How does a small protein grip a surface that is greasy in the middle and charged around the edges? Our target, a mycothiol-dependent maleylpyruvate isomerase metal-binding domain-containing protein from Actinomycetota, offers leucines, valines and phenylalanines bordered by arginines and acidic residues. A binder must cover the nonpolar surface without stranding polar groups away from water.

The target's sequence: MSDVLYHYQRVSEGFGSRLLALKPGQLSLPTPCSDWDVRNLVVHVIDTHWRVASMPEREADPAGDLMSQWSDATAAVQTALADPETSATLVGGMFGERSFASLVDSLLSADTLFHTWDLARATSQGEELDKEAVTRALAYLTPLDEAIRRPGGFGPKIDSAPGADIQTRFLNFGGRAV

The starting 65-residue minibinder, our first baseline: DAAEDFKEMAEELKEEIKELKRSSGGGSRKTRRRLFAARVALYFLRLFFPDWDDDDDDDDFRRRR

Computed backbone of the complex, before any changes:
Amino acid sequence: MSDVLYHYQRVSEGFGSRLLALKPGQLSLPTPCSDWDVRNLVVHVIDTHWRVASMPEREADPAGDLMSQWSDATAAVQTALADPETSATLVGGMFGERSFASLVDSLLSADTLFHTWDLARATSQGEELDKEAVTRALAYLTPLDEAIRRPGGFGPKIDSAPGADIQTRFLNFGGRAV
Amino acid sequence: DAAEDFKEMAEELKEEIKELKRSSGGGSRKTRRRLFAARVALYFLRLFFPDWDDDDDDDDFRRRR
Repeated sequence: MSDVLYHYQRVSEGFGSRLLALKPGQLSLPTPCSDWDVRNLVVHVIDTHWRVASMPEREADPAGDLMSQWSDATAAVQTALADPETSATLVGGMFGERSFASLVDSLLSADTLFHTWDLARATSQGEELDKEAVTRALAYLTPLDEAIRRPGGFGPKIDSAPGADIQTRFLNFGGRAV
Repeated sequence: DAAEDFKEMAEELKEEIKELKRSSGGGSRKTRRRLFAARVALYFLRLFFPDWDDDDDDDDFRRRR
């Protein structure tokens, strides 16, 4: 199993475990993402993974079984990562050419980790993220700080307190107060 | 302005996707790989710059409302 596929499985399982533990009444709770309740957040994350897997025709059904749809979306990403040719496909973009695998391991993983915390916070679940995944995500995002905060992009980061742990620094980078 | 560069890049990707979908009736391997790459590129731009309007109901370009 490639390192990226393993990393993706860890990150996606973190989100999946919080999704699986949801109680029906929690889907309408507000989240740290002011525009989204829990249901909307989950639908957004599922759709993000469909789109990264290059399946734009798929659209999460908010009224359907969210865990089943999450499983399907992550399977599509895993299939793409497991194919050597697809995984190595060079993708142009805002940061130059990067392999598909590299973009999943960095940008998709970071997005998923932020939203795993948003989901956990909103539903009073365990907020501890995978430290190795968070460390990789923050290392990747740090040099992109200025580029991703252009108009329409990420909102401003929060300066971390001296001695903040790696997860707090990651969340603060994404504008989350901890 | 770097924000204008990303908007131009996104528009170029949208046009490339439209062209690849029109010209690829048989779905050659090269065309499918180019389409895959263009879709992923566009989506990561839109992930980080979500305020851009999408007035096209094409699956590739639509946003959830």

Nothing here is measured: the structures are computed, and each outcome comes from comparing modelled interfaces. Mutations always refer to the binder.

What happens with A37L+D60T, in the second helix and the tail?

Prediction: The modelled interface deteriorates sharply. Binder A37 only grazes target T89, L90 and V91, while binder D60 rests on target P56. Leucine may crowd that first spot, but the mutant cannot be placed reliably, so neither mutation can be singled out.

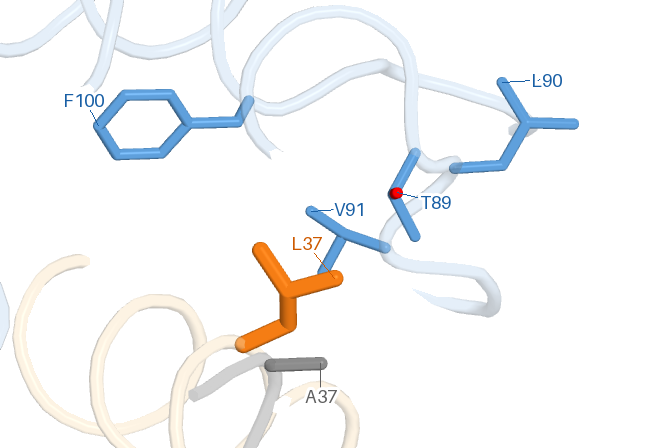
A37L near target T89, L90, V91 and F100, with the old side chain gray, the new one orange and target residues blue. Each close-up shows one of several predicted models, with close polar atoms joined by dashes; the text goes by what most predictions agree on, which may be fewer bonds.

How does F36Y+R62K fare, again in the second helix and the tail?

Prediction: It ranks far worse. The tyrosine keeps phenylalanine's contacts with target S54, T86 and F100 but loses T89. The lysine gives up arginine's salt bridge to target E59 and its backbone hydrogen bond with target R51. Either seemingly conservative swap could be responsible.

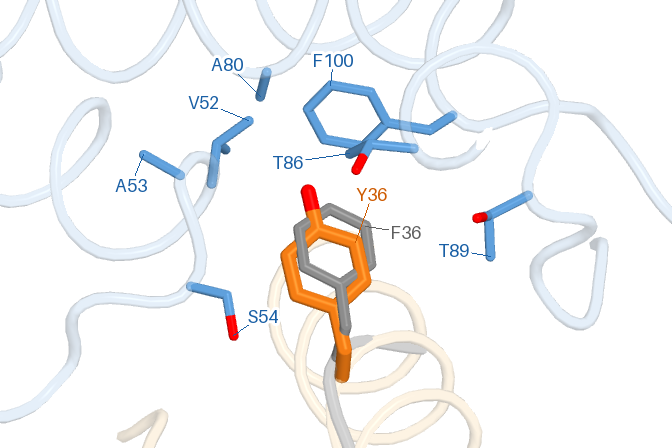
F36Y with target S54, T86, T89 and F100.

What about F6P+Y43S, one in each of the first two helices?

Prediction: The pair outperforms in silico and becomes the baseline. Binder Y43 lies against target R51; serine keeps that contact, hydrogen-bonds to R51's backbone and also touches target V52. Proline retains phenylalanine's contact with target M94 but leaves R150, which gains a backbone hydrogen bond with binder E4. A small hydroxyl may suit position 43, though the mutations share the credit.

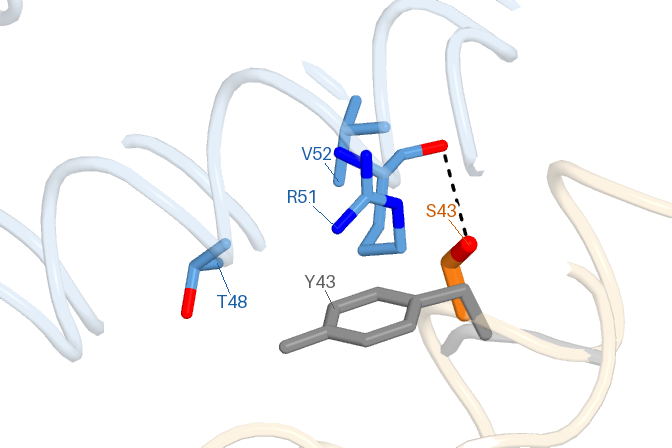
Y43S with target T48, R51 and V52.

On this baseline, what does A2L+L45N do at the N-terminus and in the second helix?

Prediction: The ranking hardly moves, so the baseline stays. Position 2 trades a backbone hydrogen bond with target R150 for packing on target F95, which binder F49 also picks up. Polar N45 only brushes target M94, where leucine packs. Gains and losses may cancel.

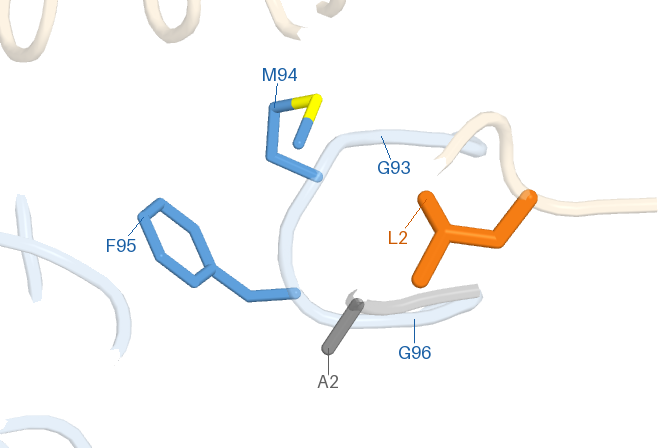
A2L near target M94 and F95, with the old binder overlaid on the new pose.

And A3D+M9V, in the N-terminal loop and first helix?

Prediction: The pair is predicted to be harmless. Aspartate, like alanine, merely skims target R150, forming no salt bridge despite its opposite charge. The shorter valine loses methionine's contact with target G93 but keeps M94.

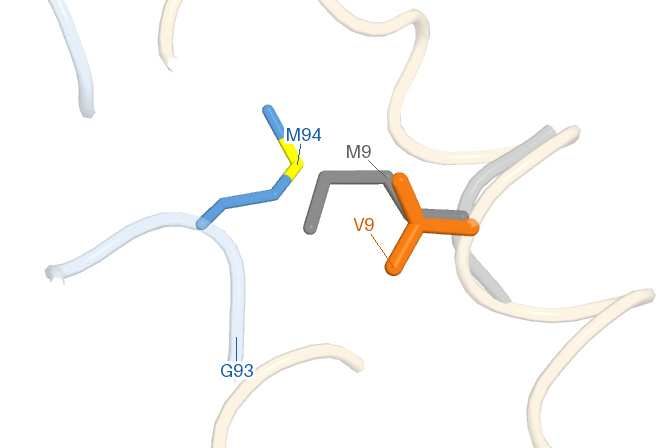
M9V beside target G93 and M94.

What follows from E4A+P50N, both in loops?

Prediction: The design ranks about the same. Alanine preserves the backbone hydrogen bond with target R150, suggesting that glutamate's charge is dispensable. Unlike proline, asparagine has a backbone NH, and it turns a glancing contact with target G152 into a backbone-to-backbone hydrogen bond. Binder F48 meanwhile loses target F95.

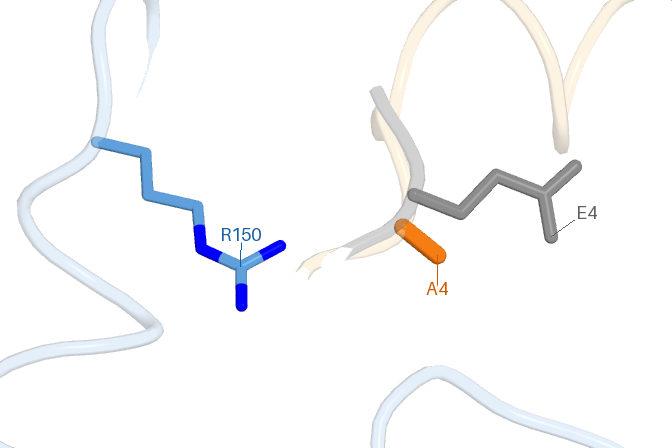
E4A beside target R150.

What if E4Q+R29Q removes charges from the N-terminal loop and second helix?

Prediction: By the model, binding is about as likely as before. Position 4 again keeps its backbone bond with target R150. At position 29, a hydrogen bond replaces the salt bridge to target E85, so a neutral polar partner appears sufficient.

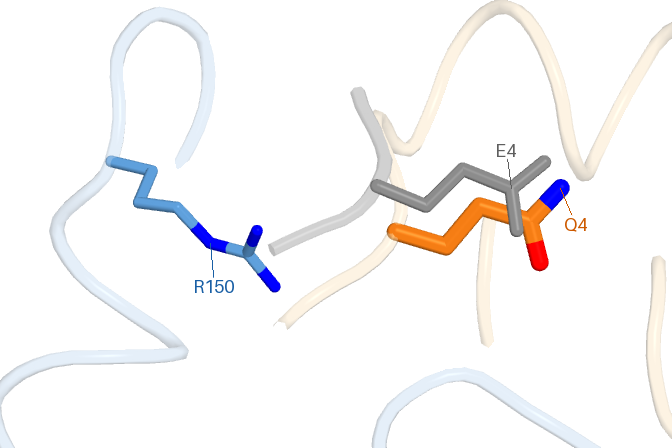
E4Q beside target R150.

How does A3D+D51E compare, with acidic residues at two loop positions?

Prediction: The modelled interface holds level. Position 3 loses its faint touch on target R150. Binder D51 has no lasting contact, whereas the longer glutamate reaches target G152, to no evident benefit.

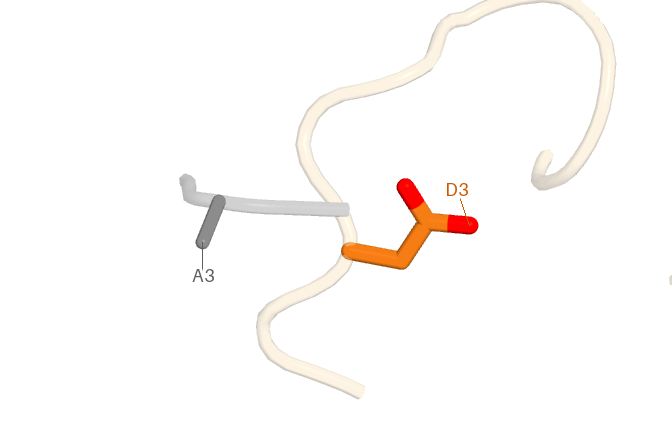
A3D, with the old binder overlaid on the new pose and no target residue near enough to draw.

What do the aromatic rings of A3W+L47Y bring to the N-terminal loop and second helix?

Prediction: The design is far less likely to bind, by the model. Tryptophan finds no stable partner, where alanine brushes target R150. Binder L47 packs against target T48 and D111; tyrosine hydrogen-bonds to D111 and reaches target F154 but loses T48, while binder F36 loses target T89. The ring may be too bulky, although tryptophan could contribute.

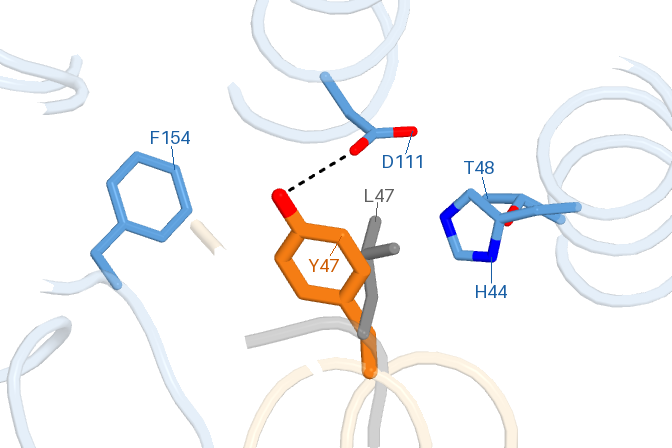
L47Y among target H44, T48, D111 and F154.

And A2N+L47F, in the same two regions?

Prediction: It underperforms in silico. Phenylalanine touches target L107 and D111 but also loses T48. The pose shifts, binder F49 leaves target I148, and position 2 loses its bond with target R150. Both rings at position 47 accompany setbacks, suggesting that leucine fits better, though neither is tested alone.

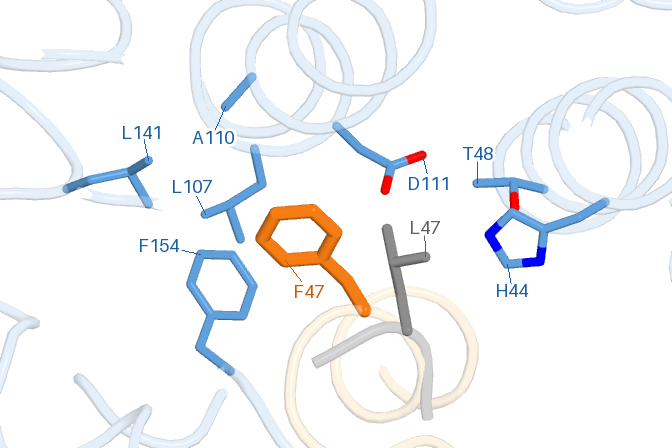
L47F with target T48, L107, D111 and F154.

What comes of D1H+F44L, at the first residue and in the second helix?

Prediction: The ranking is essentially unchanged. Position 1 stays clear of the target. Leucine keeps phenylalanine's contacts with target V52, L103 and L107 but misses L108, and binder F36 loses target T89. This greasy patch seems to accept a smaller nonpolar side chain.

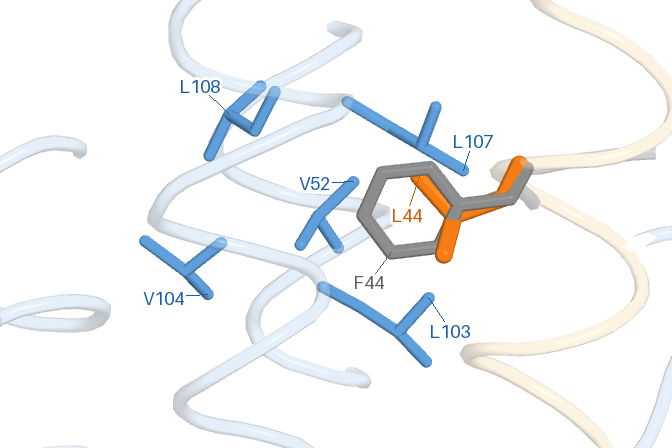
F44L among target V52, L103, V104, L107 and L108.

How does the N-terminal loop respond to A2P+A3S?

Prediction: The pair is neutral in silico. Proline retains alanine's backbone hydrogen bond with target R150, and serine touches that arginine as lightly as alanine does.

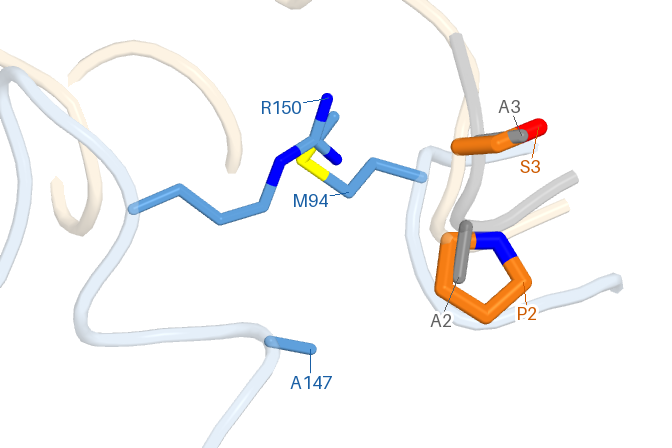
A2P+A3S near target M94, A147 and R150.

What about F48Y+W52V, in the second and third helices?

Prediction: The modelled interface improves, giving a new baseline. Binder F48 sits among target F95, L107, I148 and F154. Tyrosine keeps all but F95 and hydrogen-bonds to L107's backbone, plausibly offsetting the cost of burying a hydroxyl. Valine drops tryptophan's slight contact with target G152, the pose shifts, and binder R39 leaves target S54. The new bond is an appealing explanation, but removing tryptophan may also help.

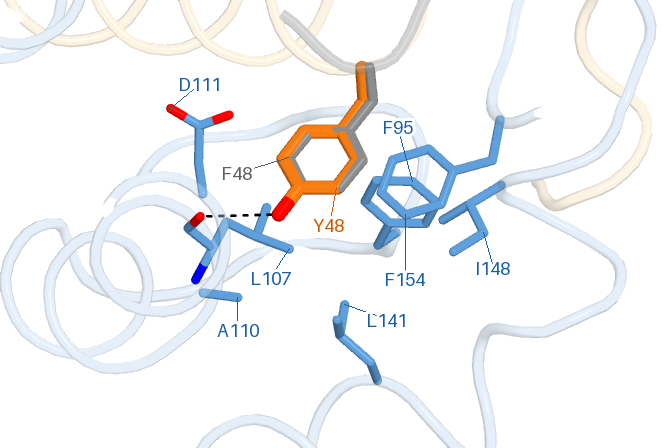
F48Y with target F95, L107, I148 and F154.

From there, what does D1N+A2L do at the N-terminus?

Prediction: It ranks alongside the baseline and is not kept. Position 1 remains unengaged. Leucine gives up alanine's backbone bond with target R150 and grazes target G92 and G93, suggesting that this bond is expendable.

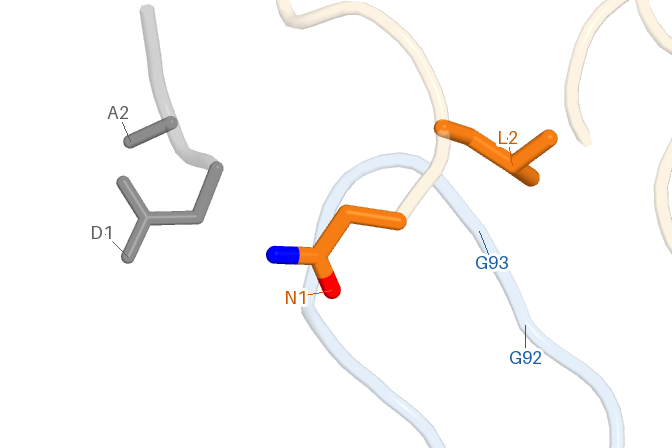
D1N+A2L near target G92 and G93, with the old binder overlaid on the new pose.

How about E19R+R63I, in the first helix and the tail?

Prediction: The pair is predicted to be harmless. The charge reversal at position 19 involves no steady target contact, and isoleucine brushes target W36 just as arginine does. Binder R39 regains target S54, without apparent advantage.

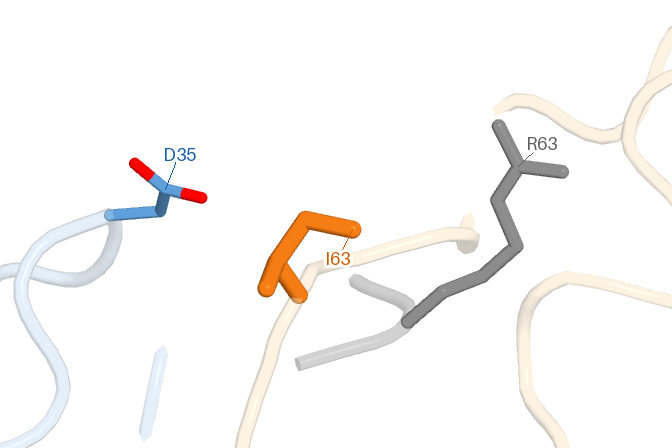
R63I near target D35, with the old binder overlaid on the new pose.

What if D1N+E4A strips two acidic groups from the N-terminus?

Prediction: The design performs on a par with the baseline in silico. Position 1 still has no partner, and position 4 keeps its bond with target R150, as expected of a backbone interaction.

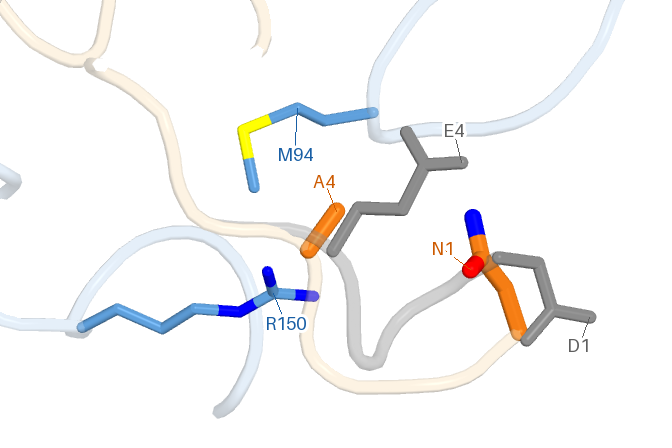
D1N+E4A near target M94 and R150.

And D1N+E8D, at the N-terminus and in the first helix?

Prediction: The modelled interface is no better or worse. Asparagine now grazes target M94, while neither acidic residue at position 8 engages the target.

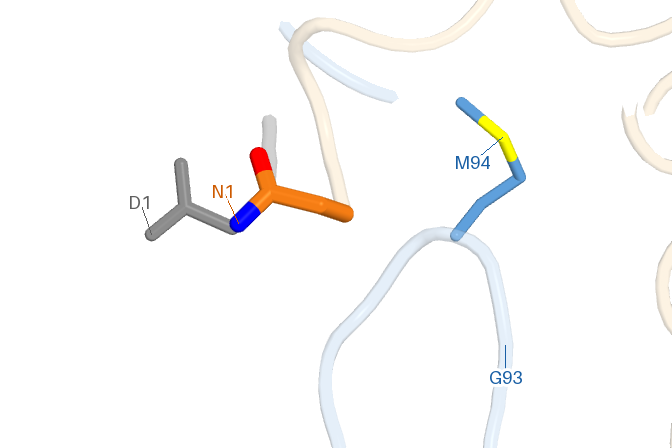
D1N near target G93 and M94.

The best design overall carries F6P+Y43S and F48Y+W52V. It ranks above the start, and its interface is predicted with confidence.

Its sequence: DAAEDPKEMAEELKEEIKELKRSSGGGSRKTRRRLFAARVALSFLRLYFPDVDDDDDDDDFRRRR

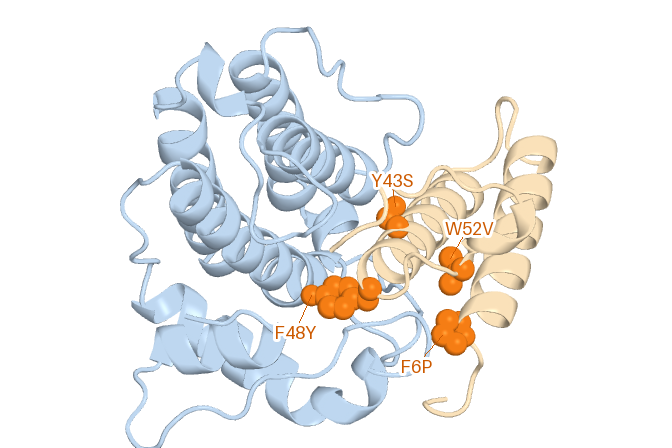
The final complex, with the target pale blue, the binder pale orange and side chains that differ from the start as orange spheres.

So what does this target want? The predictions favor a nonpolar face along the binder's second helix: F36 and V40 against target F100, phenylalanine or leucine at 44 against target V52, L103 and L107, and L47 against target T48 and D111. Binder P6, M9, L45 and F49 cover target M94, with some latitude at 9 and 45.

They also favor hydroxyls that reach the target's backbone, with binder S43 bonding to R51 and binder Y48 to L107, although each arrives with a companion mutation. At the rim, binder R33 and R64 form salt bridges with target E85 and D35, respectively, while the N-terminus tolerates varied side chains.

The clearest thing to avoid is an aromatic ring at binder position 47. A37L+D60T and F36Y+R62K are also strongly disfavored, with the blame unresolved within each pair. An extra hydrogen bond or contact does not by itself make a design more likely to bind in the model; it seems to need a side chain that fits the space as well.